Side-chain requirements for a nanobody against a DUF6429 domain-containing protein

The site on this DUF6429 domain-containing protein sets exposed leucine, methionine and tyrosine side chains among charged and polar groups. A binder must therefore cover a hydrophobic surface while accommodating the charges around it. No affinities have been measured here: all structures and binding outcomes are predictions.

Target sequence: MNNDLREKVKELTLILLYLTSWEEELLDMKYRRSWKGYDFGILDELADDDLISSGHRSKSVAITDAGINKAKVLLKKYEIEVN

Starting nanobody (VHH) sequence: QVQLQESGGGLVQAGGSLRLSCAGSGRGFRIGVAAWFRQAPGKEREFVSSIKFSNGTTVYRDSVKGRFTIARDNAANAVYLQMNSLKPEDTAVYYCAAADSKTREVYWGQGTQVTVSS

In silico complex, binder last:
Amino acid sequence: MNNDLREKVKELTLILLYLTSWEEELLDMKYRRSWKGYDFGILDELADDDLISSGHRSKSVAITDAGINKAKVLLKKYEIEVN
Amino acid sequence: QVQLQESGGGLVQAGGSLRLSCAGSGRGFRIGVAAWFRQAPGKEREFVSSIKFSNGTTVYRDSVKGRFTIARDNAANAVYLQMNSLKPEDTAVYYCAAADSKTREVYWGQGTQVTVSS
């Protein structure tokens, strides 16, 4: 997979994480979470970019504030309408 | 072992101030979100305030807004509650709770007594 295509896969993966996310509360603080249903290498890169946060024993990731903001920008880039 | 160590409780006159502290210790434990809860005798434990350590976002129970301020110290792995304009109704055991930033496991302190006399 070339770099250009891999960047698109990373972007689409973040979009999918966001679109399939649900809201949880932890100590009365709201978080968006999504399942780890994608390539682990891509998820690791998204975590390295501080767009998601993942625990070793968790089947899900939290989408960071930066990740949510980036996902919203990417939805516009890919012309995906939500709401 | 992960531990939350609370301090700063005590007896204070109505209108006074107290500052509660809660420090997290244990290998690899970094607070992701912290909160203060309180419980008066014969009542259910109730939420007071929470703070997200990544960006400082806060939530307050309506009855303490403007009087209480929650603060974080990421370097010290600690959370604080500044309590001003204290009322007899604020009398309770105050509990620190914090969730690990990676595992999201929640830990609780043992509680610290706050008594506000009129």

Residues are numbered sequentially along each chain, without an antibody numbering scheme. Every replacement is made in the binder, and each round is compared with the parent sequence, meaning the best design up to that point.

1. The replacement p.Ala35Asn alters a CDR1 alanine that rests against target Leu27. Predicted binding gets worse, and the parent sequence is kept. No reliable pose emerges, so the new contacts are unknown, but a larger, polar amide is plausibly a poor neighbour for a leucine.

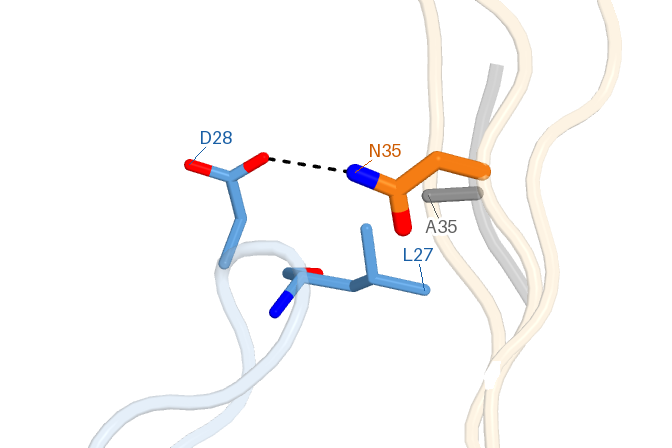
The p.Ala35Asn site beside target Leu27 and Asp28, with the old side chain gray, the new one orange and target residues blue, as in all close-ups. Each close-up shows one of several predicted models, with close polar atoms joined by dashes; some don't hold up in repeat predictions, and the text doesn't count them.

2. In p.Ala97Leu/p.Arg104Gly, two CDR3 residues change: Ala97 contacts target Leu27, while Arg104 lies against target Leu26 and near the like charge of target Arg33. The pair seems to hurt binding in the prediction and is set aside. The variant cannot be placed with confidence. Crowding at 97 or loss of the side chain at 104 could be responsible.

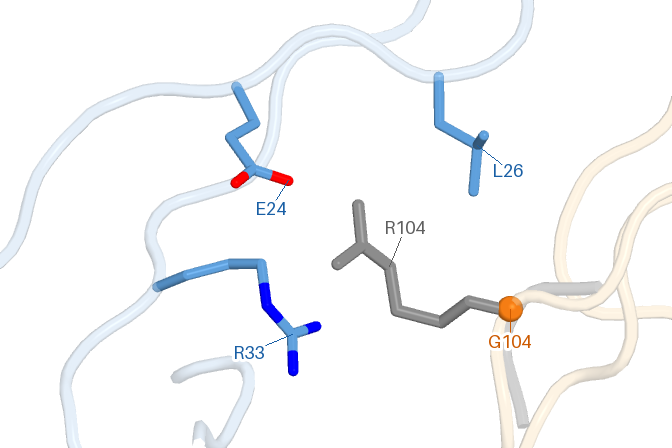
The p.Arg104Gly replacement, laid onto the earlier design's pose, near target Glu24, Leu26 and Arg33.

3. The replacement p.Arg104Tyr changes only the arginine lying between target Leu26 and Arg33. It enhances predicted affinity, and the variant becomes the parent sequence. Tyr104 contacts target Leu26, Tyr31 and Ala62, although binder Val33 and Lys52 give up contact with Tyr31, and Val33 also leaves Leu26. Relief from charge repulsion and the particular fit of tyrosine probably both contribute.

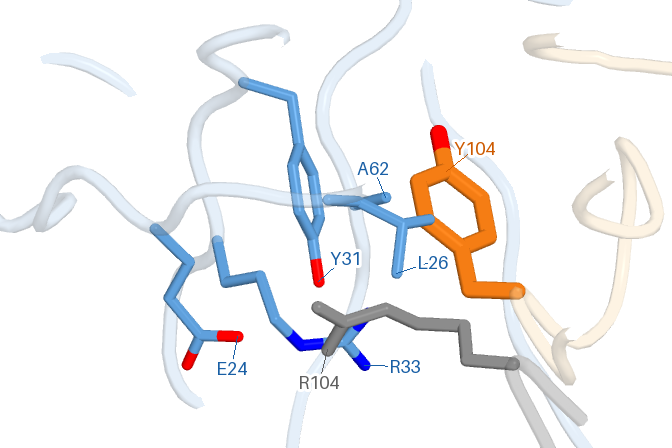
The p.Arg104Tyr replacement among target Glu24, Leu26, Tyr31, Arg33 and Ala62.

4. The replacement p.Ile51Pro affects a CDR2 residue that only grazes target Met29. Its computed effect on binding is a large reduction, so Ile51 stays. No dependable pose is found. Proline lacks an amide hydrogen and restricts the backbone, so it may distort the segment that presents binder Ser50 and Lys52 to the target.

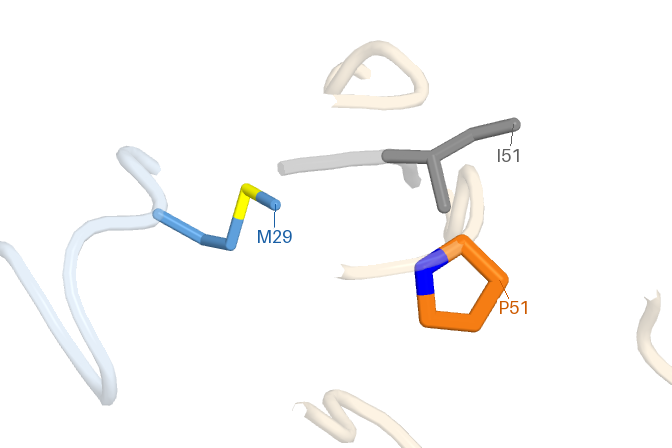
The p.Ile51Pro replacement beside target Met29.

5. The replacement p.Ala35Asn is now made in the parent sequence carrying Tyr104, where Ala35 still contacts target Leu27. It makes the nanobody a poorer predicted binder and is not retained. The pose is again uncertain. The same result in two backgrounds suggests a local mismatch between asparagine and this nonpolar contact.

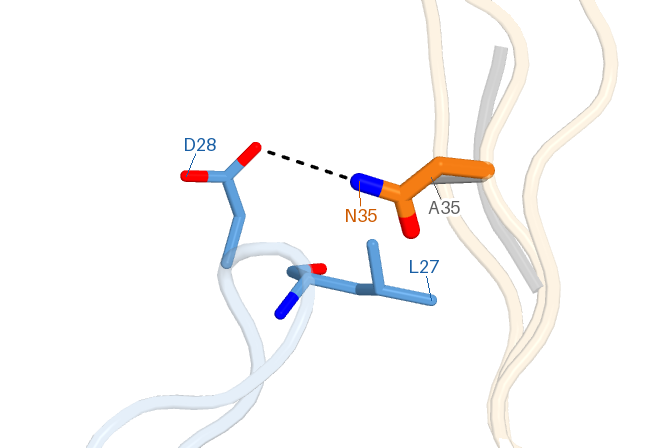
The p.Ala35Asn replacement in the Tyr104 background, near target Leu27 and Asp28.

6. In p.Ser50His/p.Ser101Asp, CDR2 Ser50 starts with a hydrogen bond to the backbone of target Leu27, and CDR3 Ser101 with a marginal contact to target Ser53. Predicted binding gets better, and both replacements are carried forward. His50 hydrogen-bonds to the backbone of target Leu27 and Asp28 and lies against Met29, whereas Asp101 stays peripheral. Binder Thr103 gains contact with target Gly55, while binder Val33, Val59 and Ala99 loosen from target Leu27, Met29 and Leu26, respectively. The histidine's reach is an attractive explanation, but the two contributions cannot be separated.

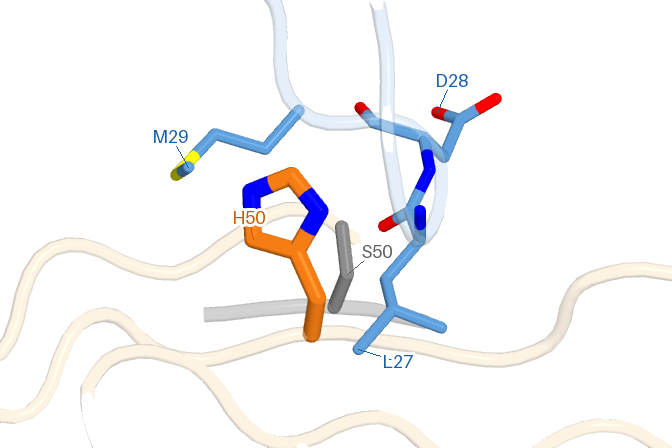
The p.Ser50His replacement beside target Leu27, Asp28 and Met29.

7. The replacement p.Ala97Phe enlarges the CDR3 alanine facing target Leu27. It appears to hurt predicted binding severely, and alanine is kept. Phe97 reaches target Leu26 as well as Leu27, but the pose shifts. Despite some new contacts elsewhere, binder Phe47 leaves target Asp28, and His50 loses both its Asp28 hydrogen bond and its Met29 contact. The ring probably needs more room than the original arrangement allows.

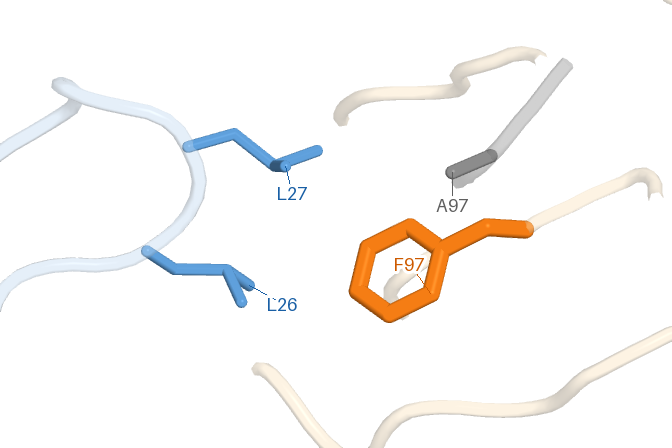
The p.Ala97Phe replacement against target Leu26 and Leu27.

8. The pair p.His50Ile/p.Ala97Val replaces the histidine bonded to the backbone of target Leu27 and Asp28, together with the alanine touching Leu27. It greatly reduces predicted affinity and is dropped. No trustworthy pose results. Isoleucine cannot form side-chain hydrogen bonds, and valine may crowd the leucine, but neither can be singled out.

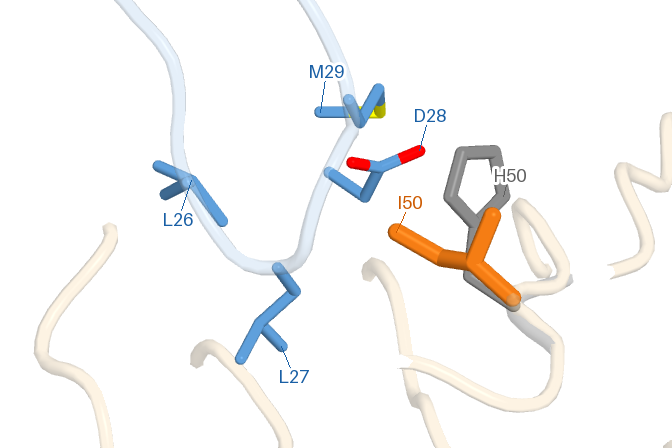
The p.His50Ile replacement, laid onto the earlier design's pose, near target Leu26, Leu27, Asp28 and Met29.

9. In p.His50Ser/p.Lys52Arg, position 50 returns to serine, and CDR2 Lys52, which contacts target Met29 and forms a salt bridge with target Asp65, becomes arginine. The computed effect is a reduction in binding, leaving the parent sequence unchanged. Ser50 retains only the Leu27 backbone bond. Arg52 keeps the Met29 contact but trades the salt bridge for a hydrogen bond to the backbone of target Lys30. Losses at either position may outweigh the contacts gained nearby.

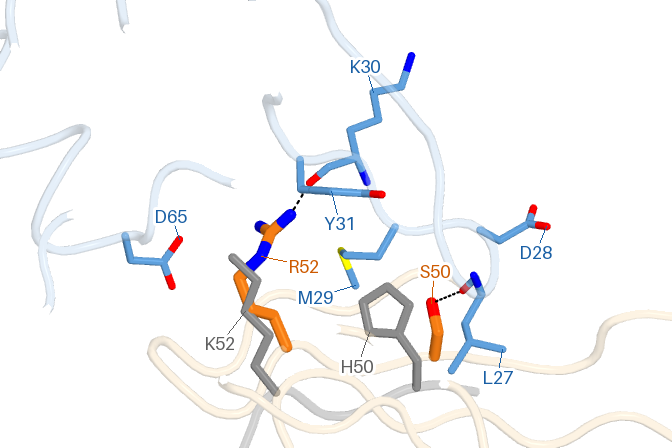
The p.His50Ser/p.Lys52Arg pair with target Leu27, Asp28, Met29, Lys30, Tyr31 and Asp65.

10. The replacement p.Asn55Asp concerns a CDR2 residue that hydrogen-bonds to target Asp65 in the starting design but only brushes it in the parent sequence. The variant is a poorer predicted binder, so asparagine remains. Asp55 places a negative charge close to that of Asp65. Repulsion is the likely cause, despite new contacts from binder Ala99 to target Leu26 and binder Tyr104 to target Ser53.

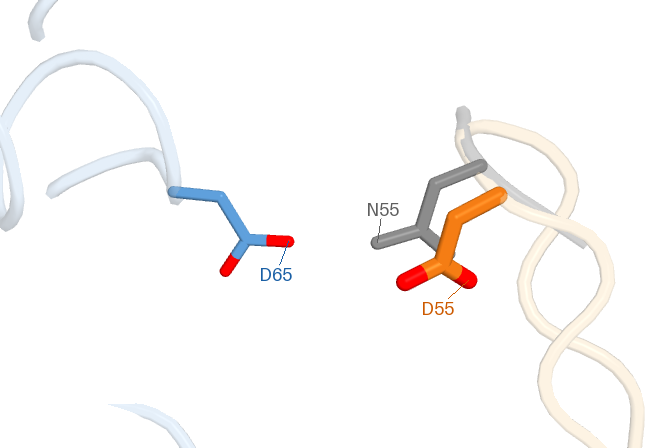
The p.Asn55Asp replacement near target Asp65.

11. The replacement p.Lys102Ser shortens a CDR3 residue in slight contact with target Ser53, Ser54 and Gly55. Predicted binding gets much worse, and lysine is retained. Ser102 forms a backbone-to-backbone hydrogen bond with target Gly55, and binder Asp101 gains a bond to target Ser53. Meanwhile, binder Thr103 leaves Gly55 and binder Val106 leaves target Leu27. These mixed changes do not readily explain so large a loss.

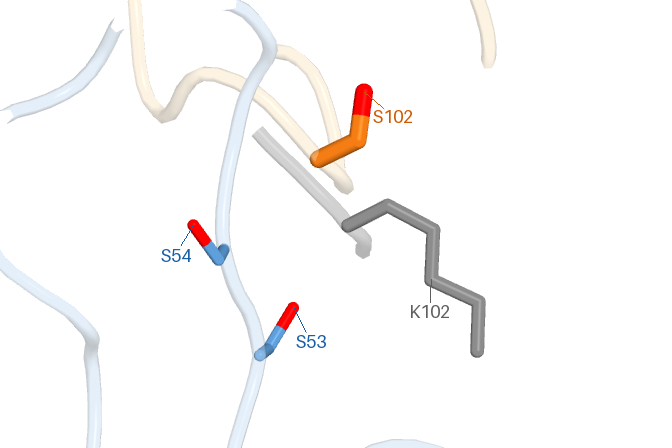
The p.Lys102Ser replacement near target Ser53 and Ser54.

12. The replacement p.Val106Phe alters a CDR3 valine that sits against target Leu26 and Leu27. It seems to hurt binding badly in the model and is not adopted. The variant has no well-defined pose. Both side chains are hydrophobic, which points to size or shape as the likely difficulty.

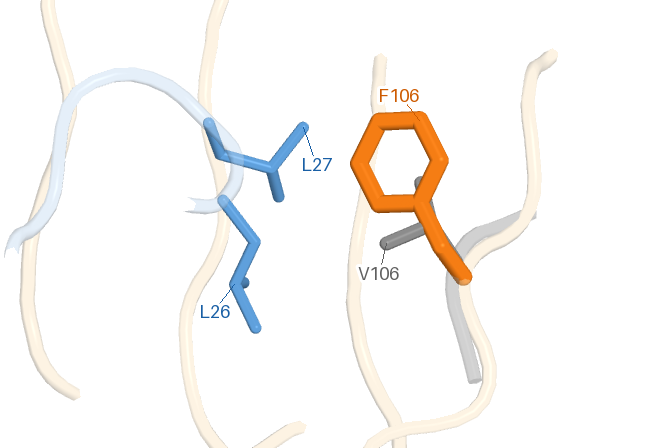
The p.Val106Phe replacement, laid onto the earlier design's pose, beside target Leu26 and Leu27.

13. The pair p.Ala97Lys/p.Lys102Arg changes the alanine against target Leu27 and the lysine at the edge of the target's Ser53–Gly55 loop. It sharply reduces predicted affinity, and the parent sequence stands. No reliable placement is obtained. A long, charged side chain beside Leu27 is a plausible liability, although a contribution from Arg102 cannot be excluded.

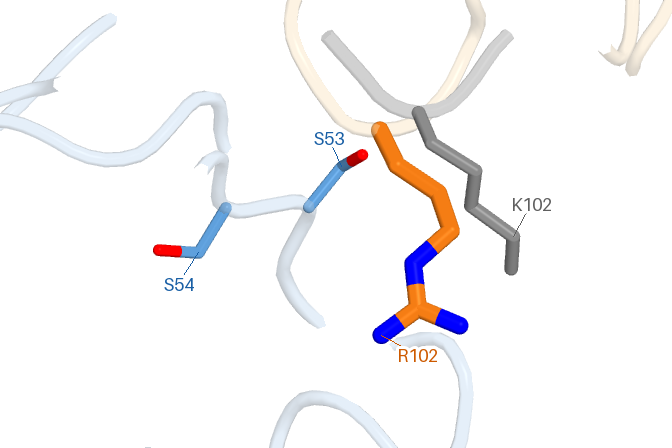
The p.Lys102Arg replacement near target Ser53 and Ser54.

14. The replacement p.Ala99Leu extends a CDR3 residue that hardly reaches target Leu26 and Leu27. Its computed effect on binding is an improvement, and the variant becomes the parent sequence. Leu99 lies against target Leu26 and Tyr31. Binder Tyr104 leaves Leu26 and gains target Ser53 and Thr64, and the backbone of binder Lys102 bonds to target Ser54. The His50 bond to target Asp28 and the Thr103 contact with target Gly55 are lost. Leucine probably fills a modest hydrophobic gap and lets the loop settle differently.

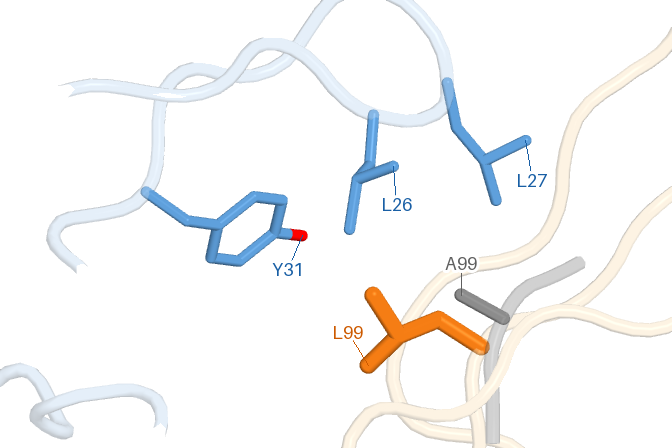
The p.Ala99Leu replacement among target Leu26, Leu27 and Tyr31.

15. The replacement p.Tyr104Phe removes the hydroxyl from a residue contacting target Tyr31, Ser53, Ala62 and Thr64. It makes the nanobody a far poorer predicted binder, so tyrosine stays. Phe104 keeps these contacts except for Thr64, and binder Lys102 loses its bond to target Ser54. An uncharged aromatic ring is apparently insufficient. The hydroxyl may suit the polar rim of the site, although no specific hydrogen bond is identified for it.

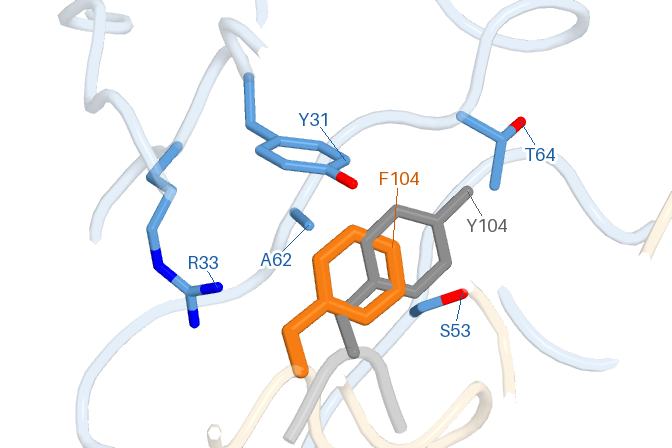
The p.Tyr104Phe replacement among target Tyr31, Arg33, Ser53, Ala62 and Thr64.

16. The replacement p.Leu99Tyr changes the leucine lying against target Leu26 and Tyr31. Predicted binding gets much worse, and leucine is kept. Tyr99 contacts target Leu26 and Leu27 but leaves Tyr31. Binder Tyr104 returns to Leu26 at the expense of target Thr64, and Lys102 loses its bond to target Ser54, although His50 regains its bond to target Asp28. The larger ring probably undoes the loop arrangement that leucine supports.

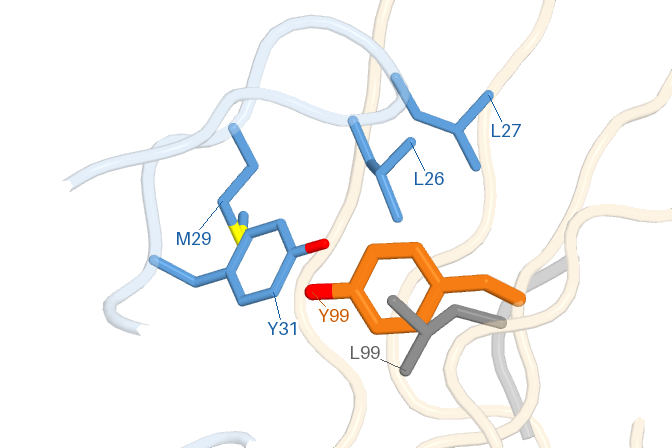
The p.Leu99Tyr replacement near target Leu26, Leu27, Met29 and Tyr31.

The best design overall comes from round 14 and carries p.Ser50His/p.Ala99Leu/p.Ser101Asp/p.Arg104Tyr. It is predicted to bind far better than the starting design, and its interface is modelled with confidence.

Final sequence: QVQLQESGGGLVQAGGSLRLSCAGSGRGFRIGVAAWFRQAPGKEREFVSHIKFSNGTTVYRDSVKGRFTIARDNAANAVYLQMNSLKPEDTAVYYCAALDDKTYEVYWGQGTQVTVSS

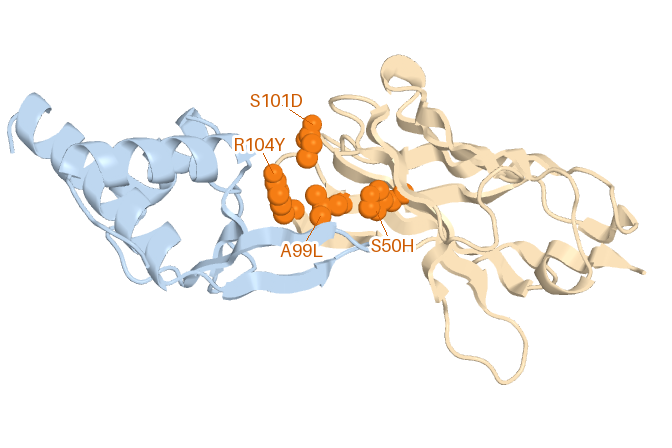
The whole final complex, with the target pale blue, the binder pale orange and side chains that differ from the start shown as orange spheres.

Against this target, the predictions favor a closely fitted hydrophobic surface around Leu26 and Leu27. Binder Ala35, Ala97 and Val106 supply compact side chains there, alongside framework Phe37. Binder position 99 has room for leucine, which spans target Leu26 and Tyr31, and position 104 favors tyrosine, which reaches from target Tyr31 and Ala62 to Ser53 and Thr64.

Around this core, the favored design has binder His50 bonded to the backbone of target Leu27, although its benefit is never isolated from that of Asp101. Binder Lys52 pairs with target Asp65, and Lys102 meets target Ser54 through its backbone. Binder Phe47 against target Asp28, Val33 against Met29 and the Glu105 salt bridge to Arg57 also contribute contacts, but their alternatives are untested.

The predictions disfavor aromatic bulk at binder positions 97, 99 and 106, asparagine at 35, proline at 51, serine at 102 and loss of the hydroxyl at 104. They also argue against like charges near target Asp65 and, less directly, Arg33.